# Substitutions in a minibinder against a nuclear transport factor 2 family protein

A phenylalanine set in a loop, with a lysine beside it, is the landmark of this site on the target, a nuclear transport factor 2 family protein from an Actinomycetes bacterium. A helical stretch and a second loop complete the surface offered to a 66-residue minibinder.

Target sequence: MRDNSSMLSDRFRTAVENGRIGQAGELFREDATFRSPVLFKPYQGREQVLKVLRAAERVLGLAGSFRYVHQLEDPVDRVAMLEFVTEVDGKQVEGIDKVTFDDEGRIRELKVMLRPASALQAVGARMAEEFPLVGLGLPN

Starting binder sequence: SKERKRELLKIAMEVAREKIEEEEKSGSSSSALKTAKAILIILEDALNNDSDVDEQDIIFLLYLLQ

Predicted starting complex, target first:
């Protein structure tokens, strides 16, 4: 039987798995940042983060092939690591979502890392195609 | 420097335009044309808004054009 304690990252995981993360602004601080697996500079602010996540919902197949395979959380530092697998353009994609929370449980930073190099290229190309459609440019 | 970044953006835009022309002449057999057109839009936006982008991010877009 499960006890009633839960991880801070459970709400994030649920929103991702339901394909709703791009609409889940309440999970994020107003000043939240996003660090992509392919671009060096972070996106600053909740509005920008949600735009990136709406593009990522389509590219990573969050309501489709995407699944989390591990979830680890450090309750002292309020950091979670969620490992995922998916498929993009017929290529296997493996990644880590590193989620950092503030003392009220809101997301301060989301950082995504991917492997292998061919997955980074495929994801990068598809994200570039989505950016104009969601009104997003390079981070600045 | 800002001038170097603007020069790099202009170079990247030219590479994107050349890729678009190449793909249009050969009849696209992949999504390379769509990607190149999207990259050109992204680069034009950065140049037109005088955005403080990172050189590494411009270089990644160039990599995608290969």
């Amino acid at each position: 039987m499960r006890d009633n304690s839960s991880m801070l990252s459970d709400r994030f995981r649920t929103a991702v798995e339901n394909g709703r993360i791009g609409q889940a602004g309440e999970l994020f601080r107003e000043d939240a940042t996003f660090r992509s697996p392919v671009l060096f500079k972070p996106y600053q602010g909740r509005e920008q983060v949600l735009k990136v996540l709406r593009a990522a919902e389509r590219v990573l197949g969050l309501a489709g092939s995407f699944r989390y395979v591990h979830q680890l959380e450090d309750p002292v530092d309020r950091v979670a690591m969620l490992e995922f697998v998916t498929e993009v353009d017929g290529k296997q994609v493996e990644g880590i979502d590193k989620v950092t929370f503030d003392d009220e449980g809101r997301i301060r930073e989301l950082k995504v890392m991917l492997r292998p190099a061919s997955a980074l290229q495929a994801v990068g190309a598809r994200m570039a195609e989505e950016f104009p459609l969601v009104g997003l440019g390079l981070p600045n | 420097s800002k001038e170097r970044k603007r020069e790099l953006l202009k170079i990247a835009m030219e590479v994107a335009r050349e890729k678009i022309e190449e793909e249009e002449k050969s009849g696209s057999s992949s999504s390379a044309l769509k990607t190149a057109k999207a990259i050109l839009i992204i680069l034009e936006d950065a140049l037109n808004n005088d955005s403080d982008v990172d050189e590494q991010d411009i270089i990644f877009l160039l990599y995608l054009l290969q």

All structures here are computed, and every effect on binding is predicted from them rather than measured. Substitutions are always in the binder. Each mutant is built from and compared with the reference, the best design so far, which is initially the starting binder.

## Mutant 1

Q: Binder Tyr63, in helix 3, rests against target Gln121. What does p.Tyr63Met do?

A: It is predicted to be neutral, and the reference stays. Met63 makes no lasting contact with the target, which suggests that the tyrosine's packing contributes little.

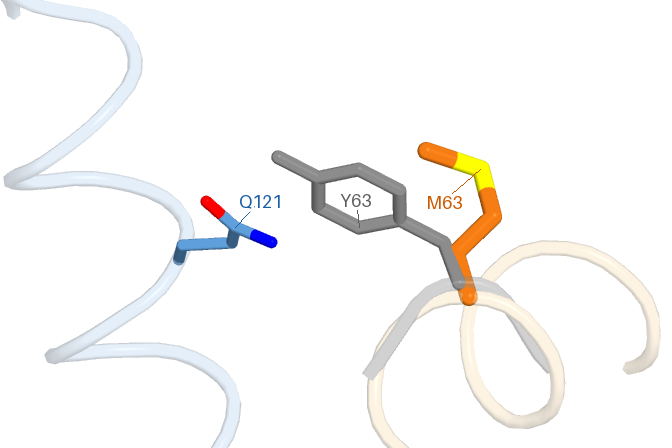
The p.Tyr63Met substitution is shown beside target Gln121, with the old side chain gray, the new one orange and the target blue. The close-ups each come from a single predicted structure, whose polar contacts are dashed; a bond that most other predictions lack is treated as absent in the text.

## Mutant 2

Q: In binder helix 2, Ala38 lies against target Glu129, while Leu47 has no stable target contact. How does p.Ala38Gly + p.Leu47Tyr fare?

A: Neither a gain nor a loss is predicted, so the pair is not kept. Gly38 only grazes target Ala128 and Pro132, and Tyr47 stays off the interface. The alanine's methyl group appears dispensable, at least in this pairing.

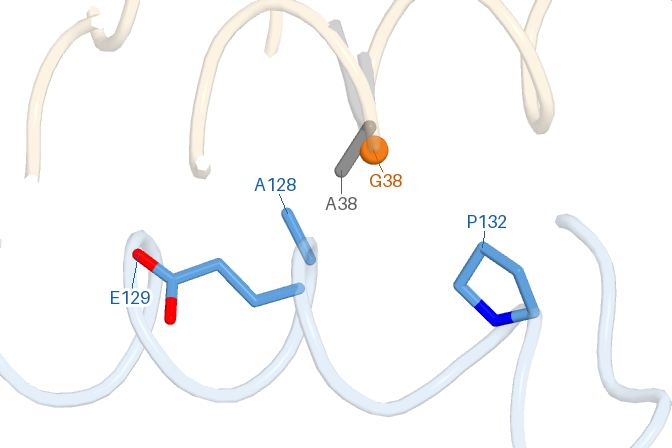
The p.Ala38Gly substitution is shown with target Ala128, Glu129 and Pro132.

## Mutant 3

Q: Binder Thr35, in helix 2, touches target Ala125 and hydrogen-bonds to target Glu129. What follows from p.Thr35Gln?

A: The prediction is neutral, leaving the reference unchanged. Gln35 keeps both partners and the hydrogen bond, so one polar side chain seems able to replace the other. Elsewhere, binder Ala38 reaches target Pro132 and binder Leu64 leaves target Gln121.

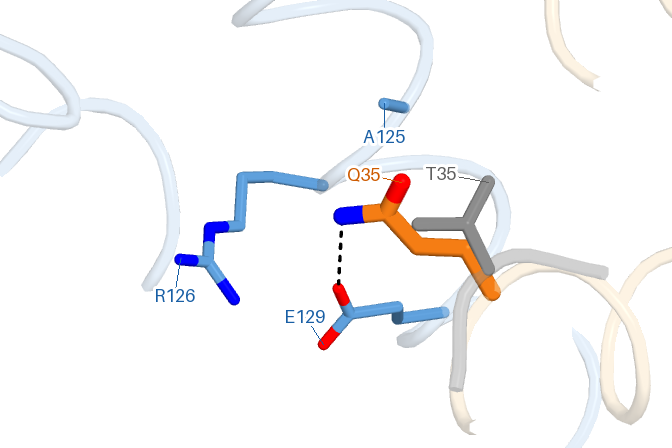
Target Ala125, Arg126 and Glu129 are drawn around p.Thr35Gln.

## Mutant 4

Q: Binder Leu64, in helix 3, sits against Gln121, Gly124 and Ala125 on the target's helical stretch. What is the effect of p.Leu64Met?

A: It is predicted to be deleterious and is dropped. Met64 meets the same residues, but binder Phe60 loses contact with target Gly124. Branched leucine may fit this surface better than the longer, more flexible methionine.

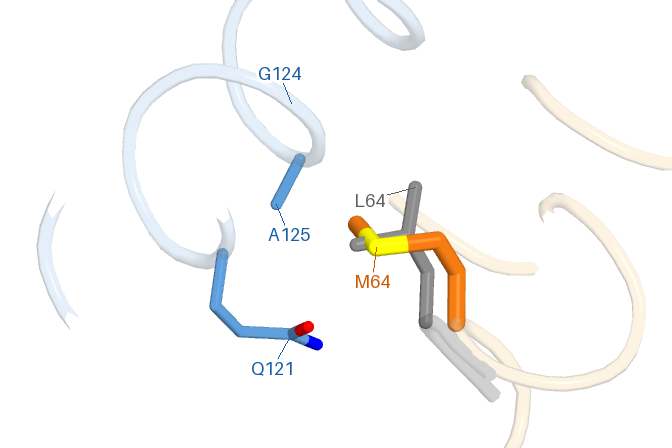
The p.Leu64Met substitution appears with target Gln121, Gly124 and Ala125.

## Mutant 5

Q: Binder Ile42, in helix 2, contacts target Ala128, Phe131 and Leu138. Binder Asp57, in helix 3, touches target Leu39 and Phe40 and hydrogen-bonds to the backbone of target Phe40 and Lys41. What happens with p.Ile42Met + p.Asp57Glu?

A: A large loss is predicted, and the reference stands. The mutant cannot be placed reliably on the target, so there are no contacts to explain the result. Glutamate's extra carbon could push its carboxylate out of register with the backbone, but either substitution may be responsible.

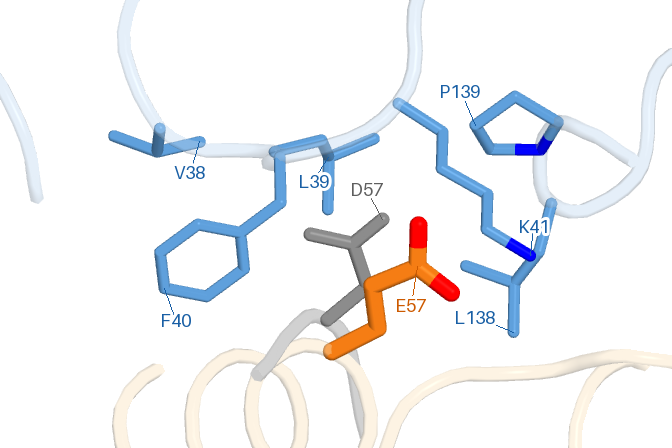
The p.Asp57Glu substitution is shown with target residues including Leu39, Phe40, Lys41 and Leu138.

## Mutant 6

Q: With binder Leu64 lying against target Gln121, Gly124 and Ala125, how does p.Leu64Phe compare?

A: The result is a predicted loss, so leucine stays. Phe64 keeps those partners and adds target Val38, but binder Phe60 parts from target Gly124, and binder Asp54 from target Phe40. The bulky ring may win its extra contact by shifting its neighbours.

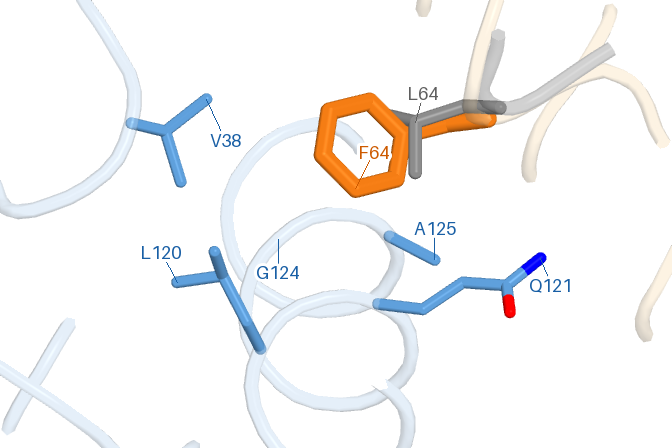
Target Val38, Leu120, Gln121, Gly124 and Ala125 are drawn around p.Leu64Phe.

## Mutant 7

Q: Binder Asp54, in the loop before helix 3, leans on target Phe40 and Lys41. What does p.Asp54Tyr do?

A: It is predicted to be beneficial, and this mutant becomes the reference. Tyr54 touches the same residues, although binder Asp57 no longer packs against target Phe40. A larger, uncharged side chain probably covers the phenylalanine ring and the lysine's carbon chain better than a short carboxylate does.

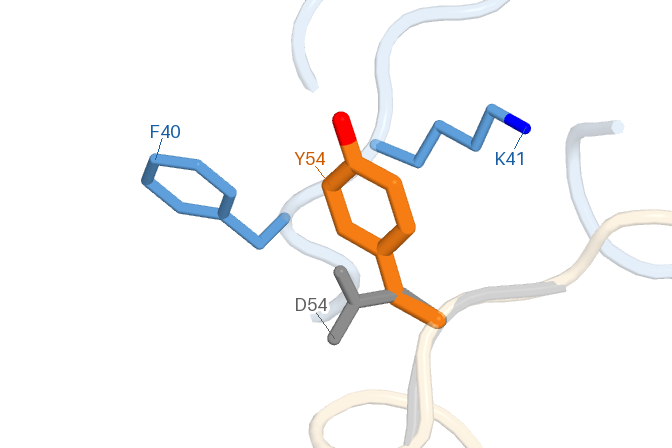
The p.Asp54Tyr substitution is shown beside target Phe40 and Lys41.

## Mutant 8

Q: Binder Thr35 now touches target Ala125 and hydrogen-bonds to target Arg126 and Glu129. Binder Asp57 touches target Leu39 and bonds to the backbone of target Phe40 and Lys41. What comes of p.Thr35Ala + p.Asp57Asn?

A: The pair is predicted to be strongly deleterious and is discarded. Ala35 only brushes the target. Asn57 contacts target Leu39, Phe40 and Leu138 and keeps the backbone bond to Phe40, but not that to Lys41. Binder Asp52 also loses its bonds to target Lys41, and binder Ile42 leaves target Phe131. Lost polar interactions are the likely cause, though the substitutions cannot be separated.

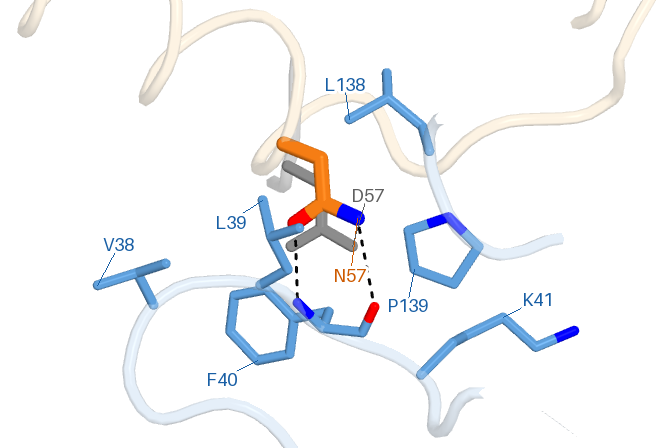
The p.Asp57Asn substitution appears with target residues including Leu39, Phe40, Lys41 and Leu138.

## Mutant 9

Q: In helix 3, binder Phe60 contacts target Val38 and Gly124, and binder Leu64 contacts target Gln121, Gly124 and Ala125. How does p.Phe60Lys + p.Leu64Gln fare?

A: The predicted loss is large, and neither substitution is kept. No trustworthy arrangement of the complex emerges, so the new contacts are unknown. Charged and polar side chains are plausibly poor partners for a patch built largely of valine, glycine and alanine.

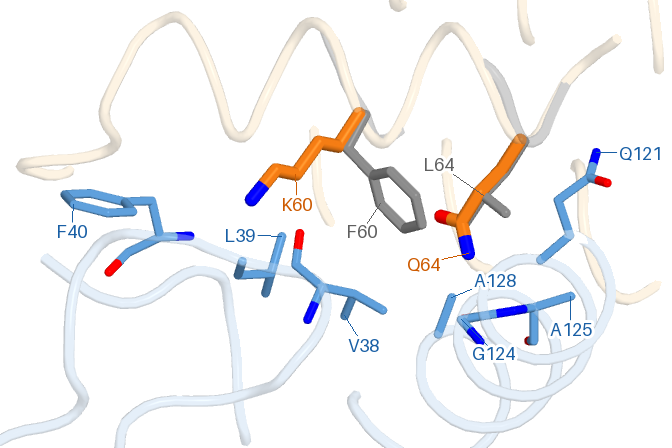
The p.Phe60Lys + p.Leu64Gln mutant is laid onto the reference's pose, near target residues including Val38, Gln121, Gly124 and Ala125.

## Mutant 10

Q: Binder Ile42 sits against target Ala128, Phe131 and Leu138, while Ser51, in the binder's loop, scarcely reaches target Asn140. What is the effect of p.Ile42Leu + p.Ser51Lys?

A: A predicted gain makes this the new reference. Leu42 keeps the old partners and adds target Pro132 and Gly137. Lys51 hydrogen-bonds to the backbone of target Leu138 and rests on target Asn140. Binder Asp52 gains a backbone hydrogen bond with target Asn140, and binder Asp57 again packs against target Phe40, while binder Phe60 and Leu64 lose target Gly124 and Ala125, respectively. A closer fit to the target's second loop, through either substitution or both, may explain the gain.

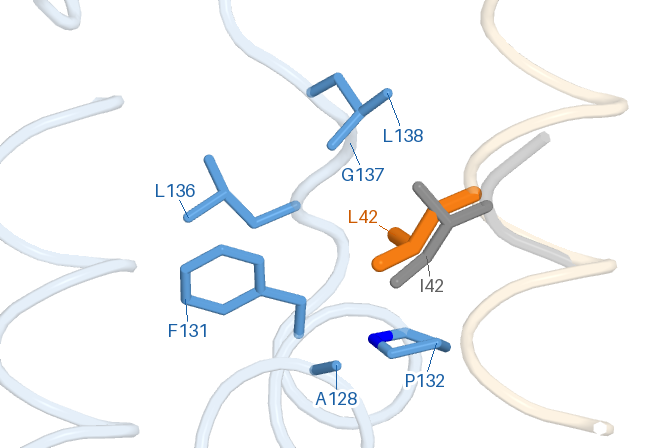
Target Ala128, Phe131, Pro132, Leu136, Gly137 and Leu138 are drawn around p.Ile42Leu.

## Mutant 11

Q: Binder Leu42 covers the nonpolar patch around target Phe131 and Leu138. Asp52, in the binder's loop, forms a salt bridge with target Lys41 and backbone hydrogen bonds with target Lys41 and Asn140. What follows from p.Leu42Glu + p.Asp52Asn?

A: This mutant is predicted to be strongly deleterious, so the reference holds. Glu42 bonds to the backbone of target Leu138 but loses target Ala128 and Pro132, and other helix 2 contacts shift. Asn52 retains only the backbone bond with target Lys41. Placing a charge on a nonpolar patch and removing a salt bridge could each be costly.

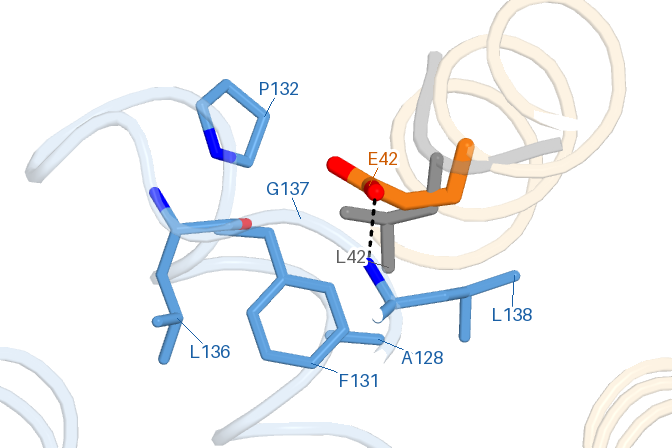
The p.Leu42Glu substitution is shown with target residues including Ala128, Phe131, Pro132 and Leu138.

## Mutant 12

Q: In binder helix 3, Ile59 has no persistent target contact and Leu61 touches target Leu138. What does p.Ile59Glu + p.Leu61Tyr do?

A: The pair is predicted to be beneficial and is carried into the reference. Tyr61 spans target Leu39, Ala128 and Leu138, and Glu59 stays off the interface. Contact with target Gly124 passes from binder Leu64 to binder Phe60. The tyrosine may help by linking both target loops with the helical stretch, but a contribution from Glu59 cannot be excluded.

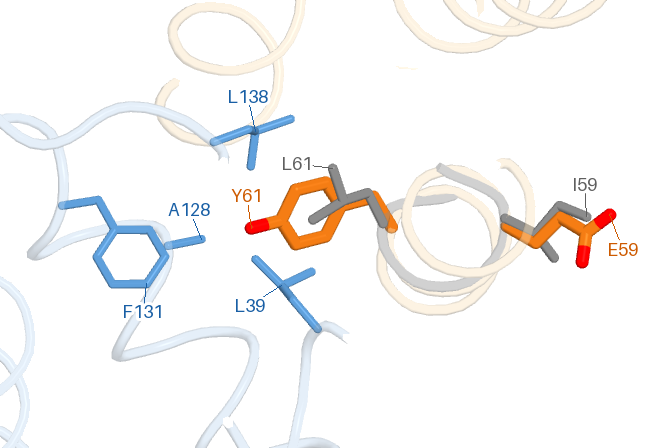
Target Leu39, Ala128, Phe131 and Leu138 are drawn with p.Ile59Glu + p.Leu61Tyr.

## Mutant 13

Q: Binder Asp52 bonds with target Lys41 and Asn140, and binder Leu64 now touches target Gln121 and Ala125. How does p.Asp52Glu + p.Leu64Phe compare?

A: It brings a large predicted loss and is set aside. Glu52 keeps the backbone bond with target Lys41 but loses the salt bridge and the bond with target Asn140. Phe64 adds target Gly124 as binder Phe60 loses it, and binder Tyr61 leaves target Ala128. Phenylalanine alone is a predicted loss in mutant 6, and the longer acid may compound it.

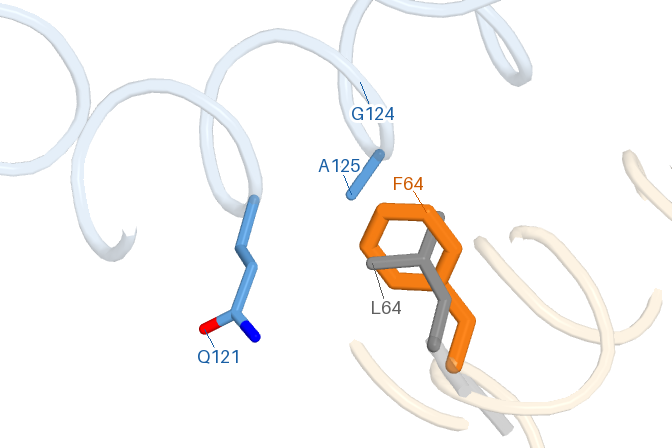
The p.Leu64Phe substitution appears with target Gln121, Gly124 and Ala125.

## Mutant 14

Q: Binder Ala46, in helix 2, just grazes target Leu138, while binder Asp52 holds target Lys41 and Asn140. What happens with p.Ala46Glu + p.Asp52Glu?

A: The prediction is strongly deleterious, and the reference is unchanged. Glu46 takes over the salt bridge with target Lys41, while Glu52 has no stable target contact. Among other shifts, binder Thr35 loses its bond to target Arg126 and binder Leu42 leaves target Gly137. A salt bridge from a new position apparently cannot make up for what is lost.

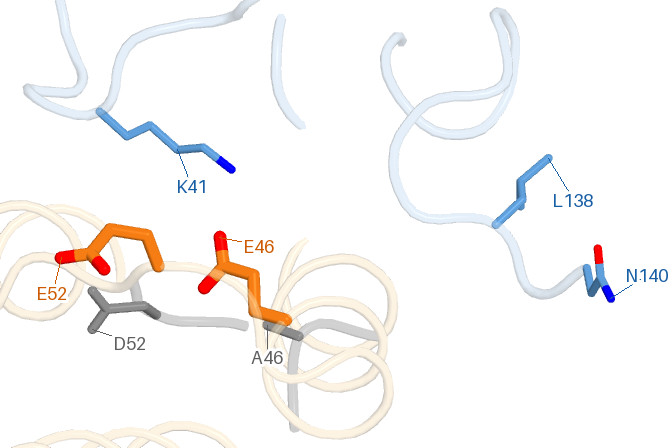
Target Lys41, Leu138 and Asn140 are drawn with p.Ala46Glu + p.Asp52Glu.

## Mutant 15

Q: In binder helix 2, Ala38 rests on target Glu129 and Leu43 lightly brushes target Leu138. What comes of p.Ala38Met + p.Leu43Tyr?

A: A large loss is predicted, so both are dropped. The binder's placement is too uncertain for contacts to explain why. One or both larger side chains may crowd the interface or disturb the binder's fold.

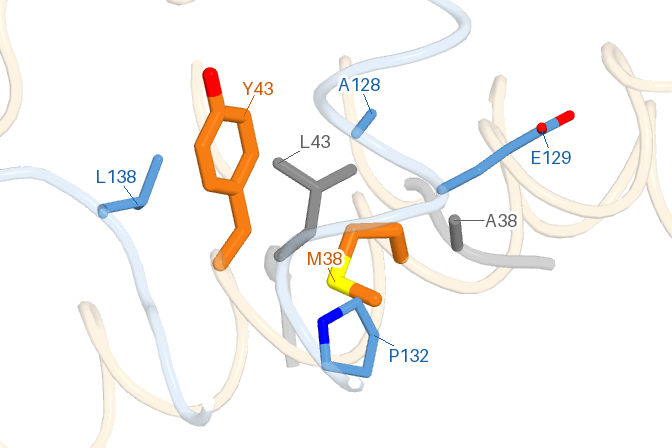
Target Ala128, Glu129, Pro132 and Leu138 are drawn with p.Ala38Met + p.Leu43Tyr.

## Mutant 16

Q: Binder Tyr54 lies against target Phe40 and Lys41. What is the effect of p.Tyr54Met?

A: It is predicted to be neutral, and tyrosine stays. Met54 touches the same residues, suggesting that nonpolar surface matters here more than an aromatic ring.

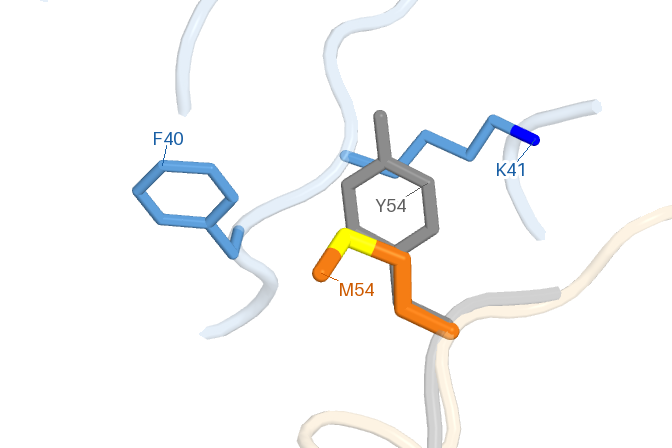
The p.Tyr54Met substitution is shown beside target Phe40 and Lys41.

## The final design

The best design overall is mutant 12, a large predicted gain over the start, with a confidently modelled interface. It carries p.Ile42Leu + p.Ser51Lys + p.Asp54Tyr + p.Ile59Glu + p.Leu61Tyr.

Final binder sequence: SKERKRELLKIAMEVAREKIEEEEKSGSSSSALKTAKAILILLEDALNNDKDVYEQDIEFYLYLLQ

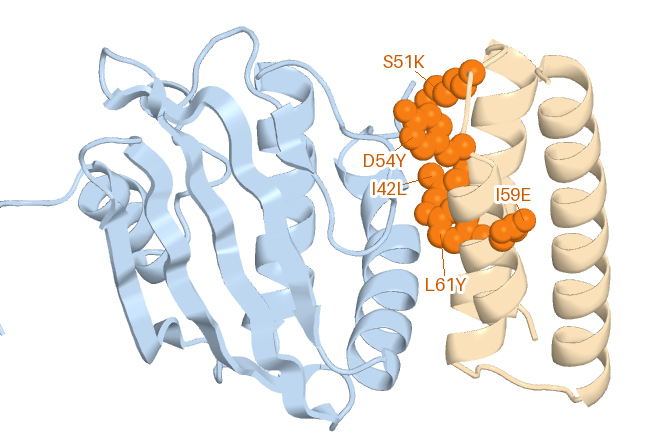
The whole final complex shows the target in pale blue and the binder in pale orange, with side chains that differ from the start as orange spheres.

## What this target wants from a binder

At target Phe40 and Lys41, the predictions favor a sizeable uncharged side chain at binder position 54, either tyrosine or methionine, flanked by short acids. Binder Asp52 supplies the salt bridge, and binder Asp57 bonds to the target backbone. Every mutant that lengthens or neutralizes either acid is a large predicted loss, although each also carries another substitution.

Around target Phe131 and Leu138, they favor binder Leu42 and Tyr61 for packing and binder Lys51 for a bond to the target backbone, each tested only within a pair. Along the target's helical stretch, they favor keeping binder Phe60 and Leu64, with leucine preferred to methionine or phenylalanine at position 64. Binder position 35 accepts threonine or glutamine, both able to bond with target Glu129, and position 63 tolerates methionine.

Paired mutants also argue, less directly, against a charge at binder position 42, polar residues at 60 and 64, and added bulk at 38 and 43. A new contact does not ensure a predicted gain when existing ones are lost along the way.